# Editing a nanobody against molybdopterin synthase

The target is the molybdopterin synthase catalytic subunit from Burkholderiaceae.

Target sequence: MTASFSYKQALPSTPDASSGISSGVEVRLQTQAIAIECELAPIMRNPRTGAIVNFLGVVRQAGEIDDVMALEIEHYPGMTERTLWGIVEEAQARWPLDTVKIVHRIDRVPLGEAVVIVIVAAQHRSSAFSACEFLMDFLKHNAPFWKKEVRRDGATEWVVPHPKNEHATIRWG

Starting nanobody, numbered sequentially along the chain: QLQLVESGGGLVQAGGSMRLSCAASRNINFYSMGWHRQAPGKQRELVAKILLDYPRYADSVKGRFTISRDNTKNTVYLQMNSLKVEDTAVYYCAAYDFVLGETYWGQGTQVTVSS

The two are predicted to dock like this:
């Protein structure tokens, strides 16, 4: 049974601030679970696309003993979105791409759920793979997200700060 | 704020090589760093840019120029080989801040290629 979109919810995923300038690009932060099939299906319908590469980041079990039950993800409203849009524009400038979509969760993400999906569609697989890798390298090192592990007993601990988080703090603060 | 200082320019014979350096006053990890050039009477044009470890080049310099960065020194380099007279220009270092939507420029360094 196919997942149904309401007609209004199935409208093009690309925001149109200026008609005819940008299409096939979407960056979204959301609290709700990522509906993977819904994010991919419209992109798969494009007859010009010959390759789709996607990456899913998933909340993982950390270590053997005291289990992580969720991540809490903070961001800097406005700034995080602008940063992600900028890197998508850099990817579009480097490779011929049909679609680039980044959907990243914020707030609490339970164990086993996807934190982020990155979707890159292109005529040729080399472009799709290269751009996806580029976007993931950026997200790993430079995106302004902060993560806090939520443990089984309800205790929370920040993921150990690393140079990337320190650099983001310096840049923005 | 962010300050960029170019060095390494000068006079060189066609077919020669030259390396430009751009020292930044702060951490450059979060910027798209690049080199632009402006020949007399022409518009400023992109020569090369680098974001993370992903370089991009203008067609006119591809295969001859190499952009690189040294994060420990907050410095970006442009290695220019097989120089041509048409490479003569003032070369500017640039840093693009995605968040502010602003570009910071250095003062430029003259490169003159003689035949």
């Amino acid at each position: 049974m196919t997942a149904s979109f309401s007609y209004k919810q199935a409208l093009p995923s690309t925001p149109d601030a200026s008609s005819g300038i940008s299409s096939g690009v979407e960056v979204r932060l959301q609290t709700q679970a990522i509906a993977i099939e819904c994010e991919l299906a419209p992109i798969m319908r494009n007859p010009r696309t010959g390759a789709i590469v996607n990456f899913l980041g998933v909340v993982r079990q950390a270590g053997e003993i005291d289990d992580v039950m969720a991540l809490e993800i903070e961001h800097y409203p406005g700034m995080t979105e602008r940063t992600l849009w900028g890197i998508v524009e850099e990817a579009q400038a480097r490779w011929p791409l049909d679609t680039v979509k980044i959907v990243h969760r914020i707030d609490r993400v339970p164990l086993g759920e996807a934190v982020v999906i990155v979707i890159v569609a292109a005529q040729h697989r080399s472009s799709a793979f290269s751009a996806c890798e580029f976007l993931m390298d950026f997200l790993k090192h430079n995106a302004p997200f902060w993560k806090k592990e939520v443990r089984r007993d309800g205790a929370t601990e920040w993921v150990v700060p690393h140079p990337k988080n320190e650099h983001a703090t310096i840049r923005w603060g | 704020q962010l300050q960029l200082v170019e060095s390494g320019g000068g006079l060189v014979q066609a077919g020669g090589s030259m390396r430009l350096s751009c020292a930044a006053s702060r951490n450059i990890n979060f910027y798209s760093m690049g080199w632009h050039r402006q020949a007399p009477g022409k518009q400023r044009e992109l020569v090369a840019k680098i974001l993370l470890d992903y370089p991009r080049y203008a067609d006119s310099v591809k295969g001859r120029f190499t952009i690189s960065r040294d994060n420990t020194k907050n410095t970006v380099y442009l290695q220019m080989n097989s120089l041509k007279v048409e490479d003569t220009a003032v070369y500017y270092c640039a840093a693009y801040d995605f968040v502010l939507g602003e570009t910071y420029w250095g003062q430029g360094t003259q490169v003159t290629v003689s035949s």

Every structure and binding outcome here comes from computational prediction, and none has been measured.

## CDR1 and the edge of CDR2

We begin with two edits to the binder: N to P at position 29 in CDR1, and D to K at position 53 in CDR2. The pair ranks better and becomes the incumbent, the design we build on. Position 29 only grazes the target's N142, before and after. D53 has no lasting contact, whereas K53 just reaches the target's E133 and D137. A positive charge plausibly suits that acidic patch, though we cannot separate the two edits.

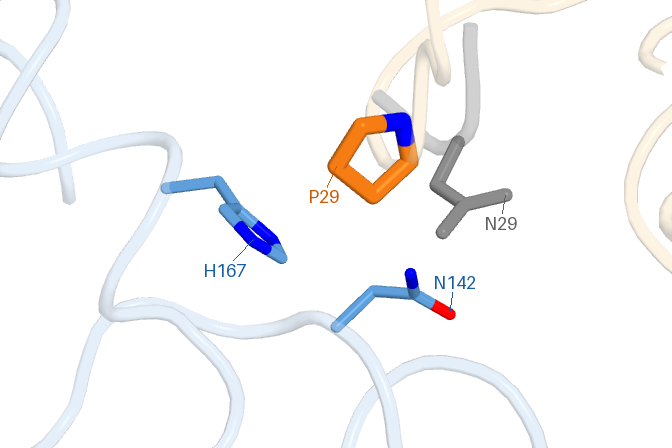
N to P at position 29, with the old side chain gray, the new one orange, and target residues N142 and H167 blue. These views use one predicted model apiece and draw its polar contacts as dashes; some don't hold up in repeat predictions, and the text doesn't count them.

## CDR2 and CDR3 against the helices

Next come L to I at position 52 in CDR2 and L to E at position 100 in CDR3. This step is predicted to diminish binding, so the incumbent stays. I52 keeps the leucine's contacts with the target's D137 and F138 and adds W172. Position 100 trades its packing on W172 for a salt bridge to the target's R82, and the binder shifts. The new charge pair may not repay the rearranged packing.

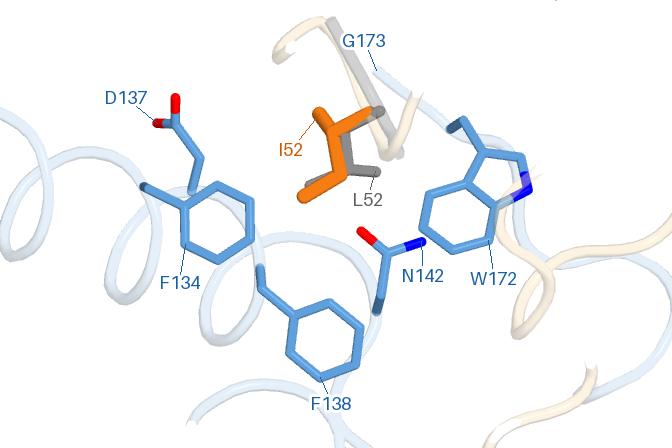
L to I at position 52, with target residues D137, F138 and W172.

We try L to I at position 52 again, now with F to G at position 98 in CDR3. The result ranks far worse and is dropped. In the incumbent, F98 rests against the target's T83, G86 and F138, while the variant cannot be placed reliably. Glycine removes the ring and loosens the backbone, which makes it a natural suspect, but the isoleucine may contribute.

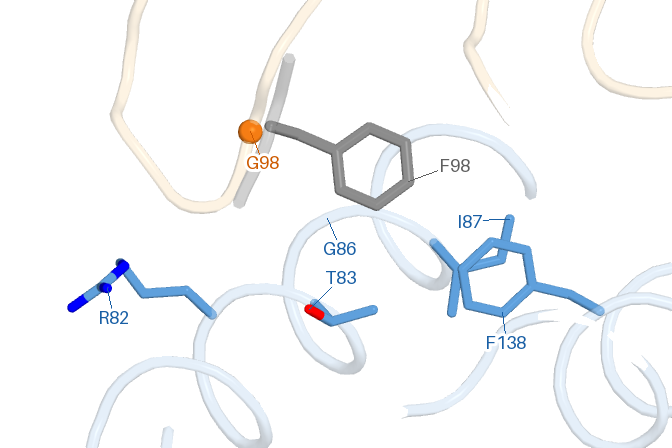
F to G at position 98, laid onto the incumbent's pose beside target residues T83, G86 and F138.

## The CDR1 rim

Now take P to A at position 29 with Y to W at position 31. These edits are predicted to be harmless but bring no gain, and we keep the incumbent. A29 loses the proline's faint touch on the target's N142, while W31 lies more fully against the target's R171 than tyrosine does. The pose shifts too. Either the changes cancel, or these contacts matter little.

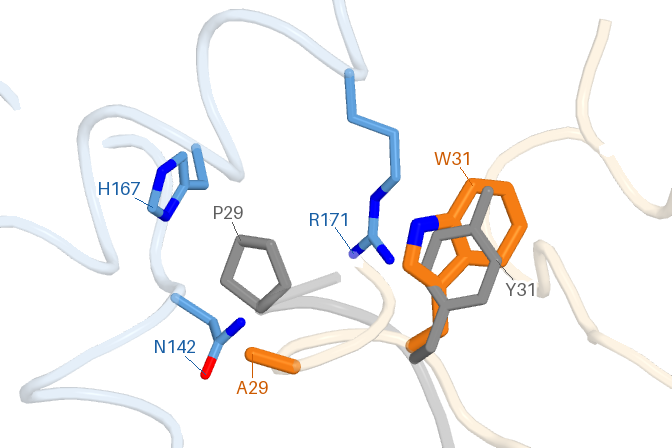
P to A at position 29 and Y to W at position 31, with target residues N142, H167 and R171.

## CDR2 around the target's R94

This step makes L to Y at position 51 and R to E at position 56. Together they are predicted to be very damaging, and neither is kept. The binder's L51 sits among the target's I87, E90 and F134, and its R56 lies against A93 and the like-charged R94. Glutamate might seem a better neighbor for R94, yet no dependable pose emerges. Perhaps tyrosine is too bulky, or perhaps the arginine's packing outweighs its charge.

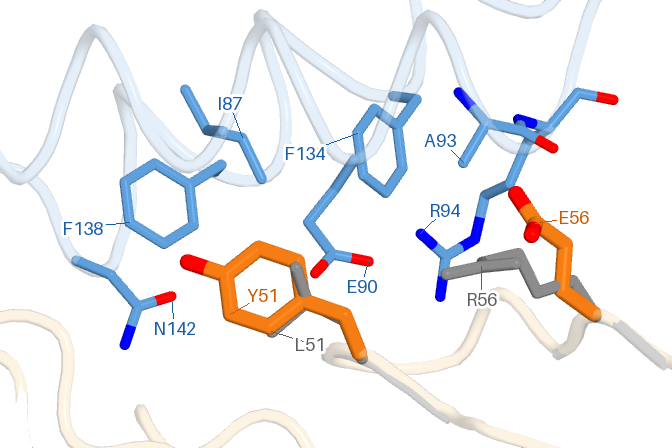
L to Y at position 51 and R to E at position 56, laid onto the incumbent's pose near target residues E90, R94 and F134.

What about I to Y at position 50 alone? It ranks worse, so isoleucine stays. I50 brushes the target's R94, and Y50 finds no stable partner. As the binder shifts, its R56 gains a salt bridge to E90, but its D97 loses one to R171 and its V99 loses a backbone hydrogen bond to R82. The cost seems indirect, paid over in CDR3.

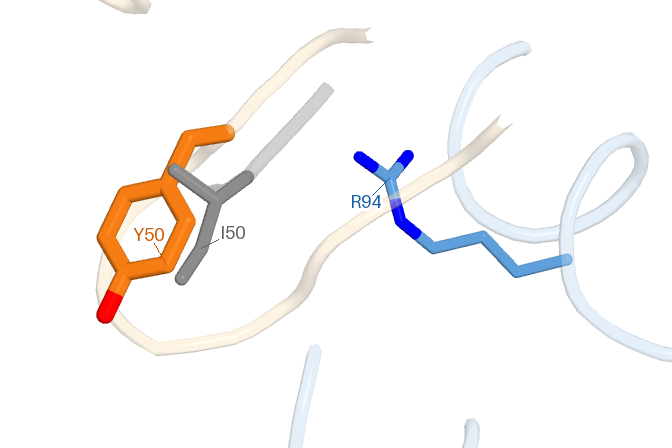
I to Y at position 50, with target residue R94.

We then pair I to D at position 50 with Y to R at position 54. Predicted binding diminishes sharply, and we discard both. The binder's Y54 packs against the target's W95, F134 and D137, hydrogen bonds to D137, and makes a backbone hydrogen bond to R94. The variant has no trustworthy pose, so we can only infer that losing this ring, charging position 50, or both, upsets the fit.

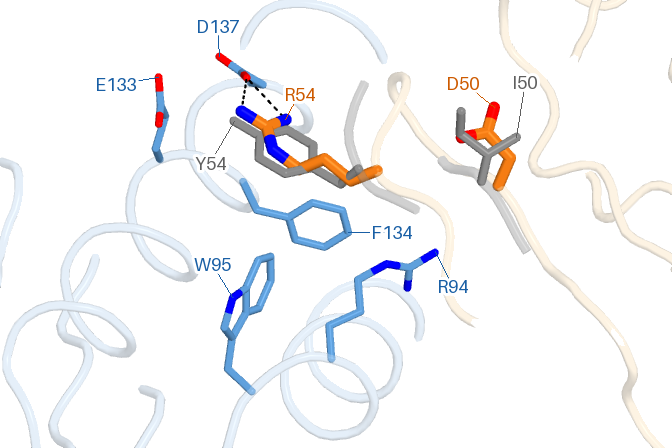
Y to R at position 54 and I to D at position 50, with target residues R94, W95, F134 and D137.

## CDR1 beside the target's N142

Here the edits are P to N at position 29, restoring the starting residue, and M to I at position 33. They are predicted to be helpful, and both enter the incumbent. N29 now makes a backbone hydrogen bond to the target's N142, which the binder's F30 stops packing against. The binder's R56 also loses its close charge opposition with R94. Position 33 has no persistent target contact either way. It might shape the loop from within, but the credit belongs to the pair.

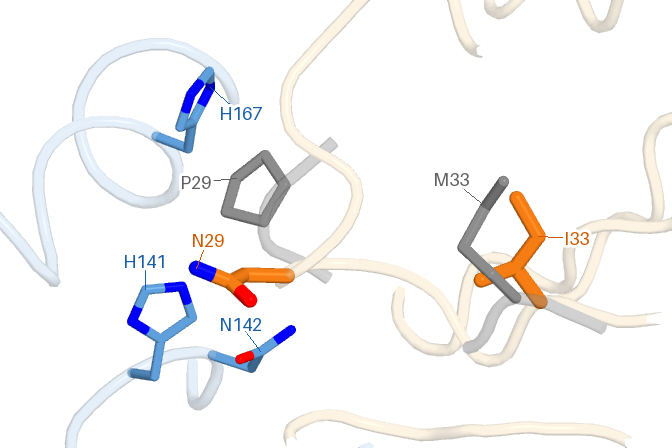
P to N at position 29 and M to I at position 33, with target residues H141, N142 and H167.

## The nonpolar contacts of CDR2 and CDR3

Consider Y to M at position 54 together with F to W at position 98. This variant ranks far worse, and the incumbent stands. Y54 normally covers the target's W95 and F134, while F98 fits against its G86, I87, E90 and F138. With both replaced, the binder's placement is uncertain. Both newcomers are hydrophobic, which suggests that shape matters at one or both sites.

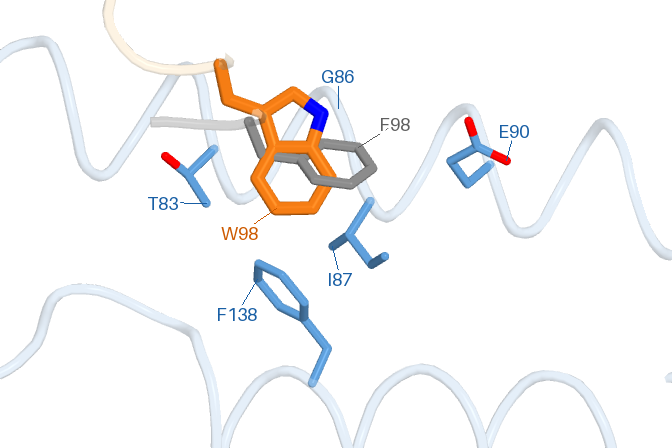
F to W at position 98, with target residues T83, G86, I87, E90 and F138.

One residue along, we make V to W at position 99. The edit is predicted to boost binding and is carried forward. Valine contacts the target's M79 and R171. Tryptophan keeps M79 and the backbone hydrogen bond to R82, spreads across the target's T83, P144, W146 and H167, and hydrogen bonds to the backbone of N142. Since this edit comes alone, we can credit it. The large indole probably fills space that valine leaves open, while offering a hydrogen bond donor.

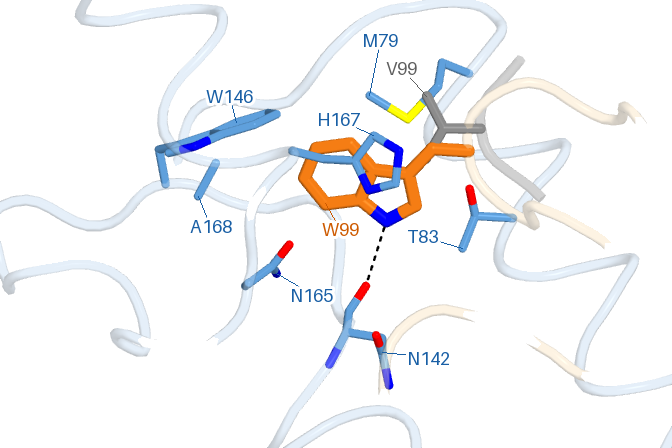
V to W at position 99, with target residues M79, T83, N142, W146 and H167.

Our next step combines R to K at position 26 in CDR1 with Y to L at position 54. It is predicted to be harmful, and we set it aside. K26 makes lighter contact with the target's E166 than arginine does. L54 still meets the target's R94, W95 and F134, but gives up D137. The binder also loses the bond from its N29 to N142, and a salt bridge that the incumbent's K53 makes with E133. Nonpolar packing apparently cannot cover these losses.

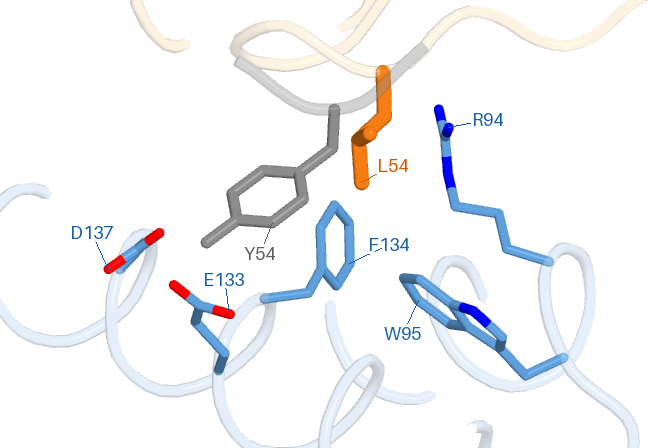
Y to L at position 54, with target residues R94, W95, F134 and D137.

Now we try F to M at position 30 in CDR1 with Y to R at position 54. The ranking is far worse, so neither survives. M30 packs more closely on the target's N142 and H167. R54 retains the target's R94, W95 and F134 and forms a salt bridge with E133, but loses D137. Meanwhile the binder's K53 loses E133, its L51 loses F138, and its N29 loses the bond to N142. Arginine may simply take over the lysine's partner while sacrificing what tyrosine supplies.

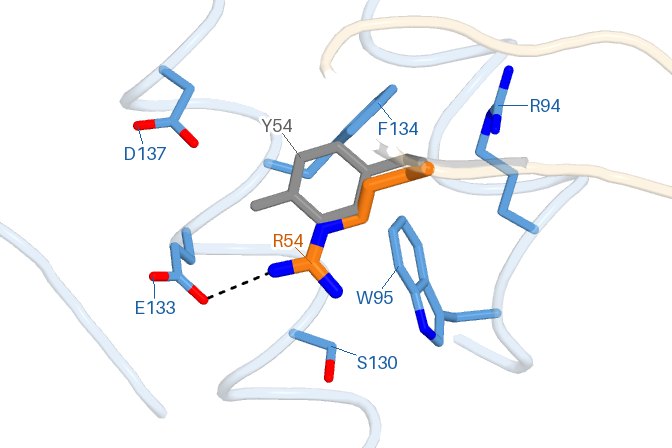
Y to R at position 54, with target residues W95, E133, F134 and D137.

Back in CDR3, we make F to L at position 98 and W to S at position 99. The combination is predicted to be damaging, and both aromatics stay. L98 holds the target's G86, I87 and F138, but loses E90 and the backbone hydrogen bond to T83. S99 keeps only the target's M79 and the backbone bond to R82, and the binder's L51 comes off F138. The smaller side chains probably leave this surface underfilled.

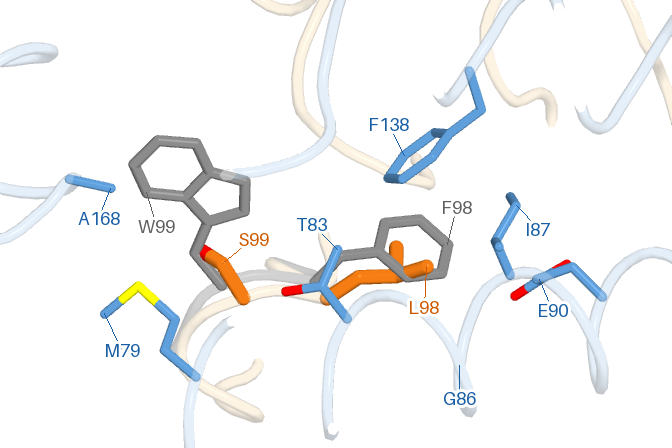
W to S at position 99 and F to L at position 98, with target residues M79, T83, I87 and F138.

Then comes F to N at position 98 by itself. It ranks far worse and is rejected. The binder adopts a different pose, with N98 against the target's W85 and G86 and away from I87, E90 and F138. A small polar amide seems unable to stand in for the ring that seats this loop.

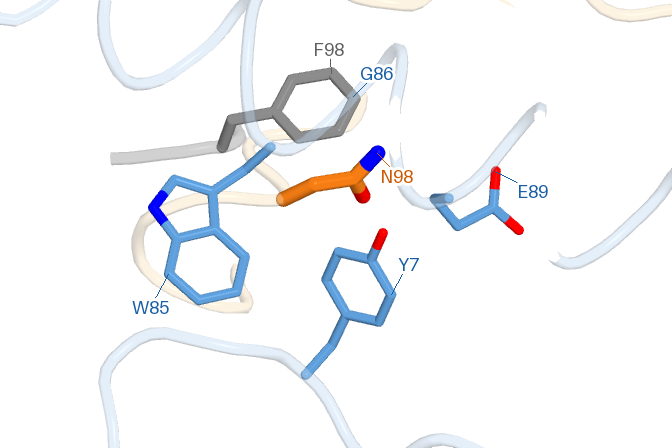
F to N at position 98, with the old binder laid onto the new pose near target residues W85, G86 and E89.

## Around the target's E90 and R171

We turn to Y to D at position 31 and L to T at position 51. The pair is predicted to be tolerated, ranking about level, and the incumbent remains. D31 exchanges a slight contact with the target's E166 for a salt bridge to R171. T51 keeps the target's F134, loses F138, and hydrogen bonds to E90 and R94. The binder's S32 gains a bond to E90 and its F30 settles on H141, while its N29 loses the bond to N142. The added polar contacts may only offset the losses and the cost of shedding water.

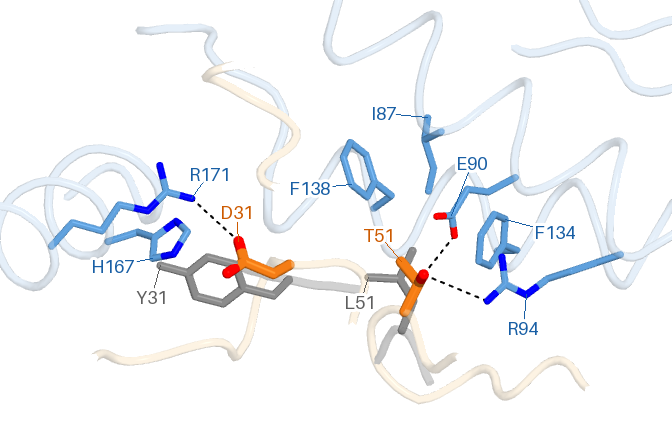
L to T at position 51 and Y to D at position 31, with target residues E90, R94, F134 and R171.

## The whole interface

The best design is the incumbent formed by V to W at position 99, which also carries M to I at position 33 and D to K at position 53. It ranks far better than the start, and its interface is confidently predicted.

Final sequence: QLQLVESGGGLVQAGGSMRLSCAASRNINFYSIGWHRQAPGKQRELVAKILLKYPRYADSVKGRFTISRDNTKNTVYLQMNSLKVEDTAVYYCAAYDFWLGETYWGQGTQVTVSS

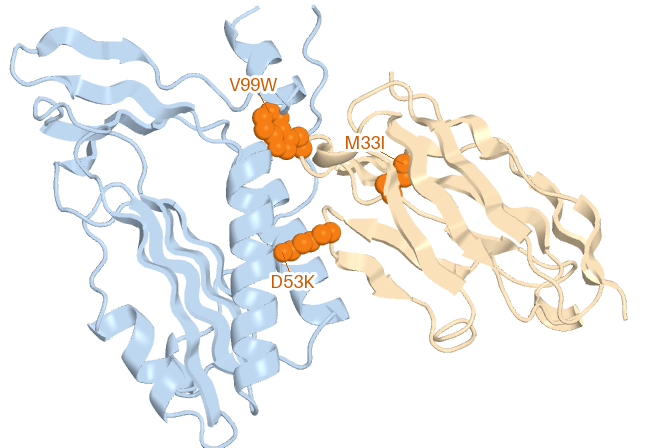
The final complex, with the target pale blue, the binder pale orange, and side chains that differ from the start as orange spheres.

So what does this target want? The predictions favor aromatic anchors on the binder: tyrosine at 54 to cover W95 and F134 and bond to D137, phenylalanine at 98 against G86, I87 and F138, and tryptophan at 99 reaching M79, P144 and W146. Single edits support positions 98 and 99, while the case for 54 rests on paired edits.

Around these anchors, the favored binder sets leucines 51 and 52 on the target's F138, and lysines 49 and 53 opposite its E90 and E133. Binder position 31 appears permissive, and threonine at 51 is tolerated in the pairing tried. The predictions argue against shrinking the CDR3 aromatics, replacing Y54, or putting tyrosine at 50, and they suggest that a new salt bridge is poor compensation for disturbing contacts that already fit.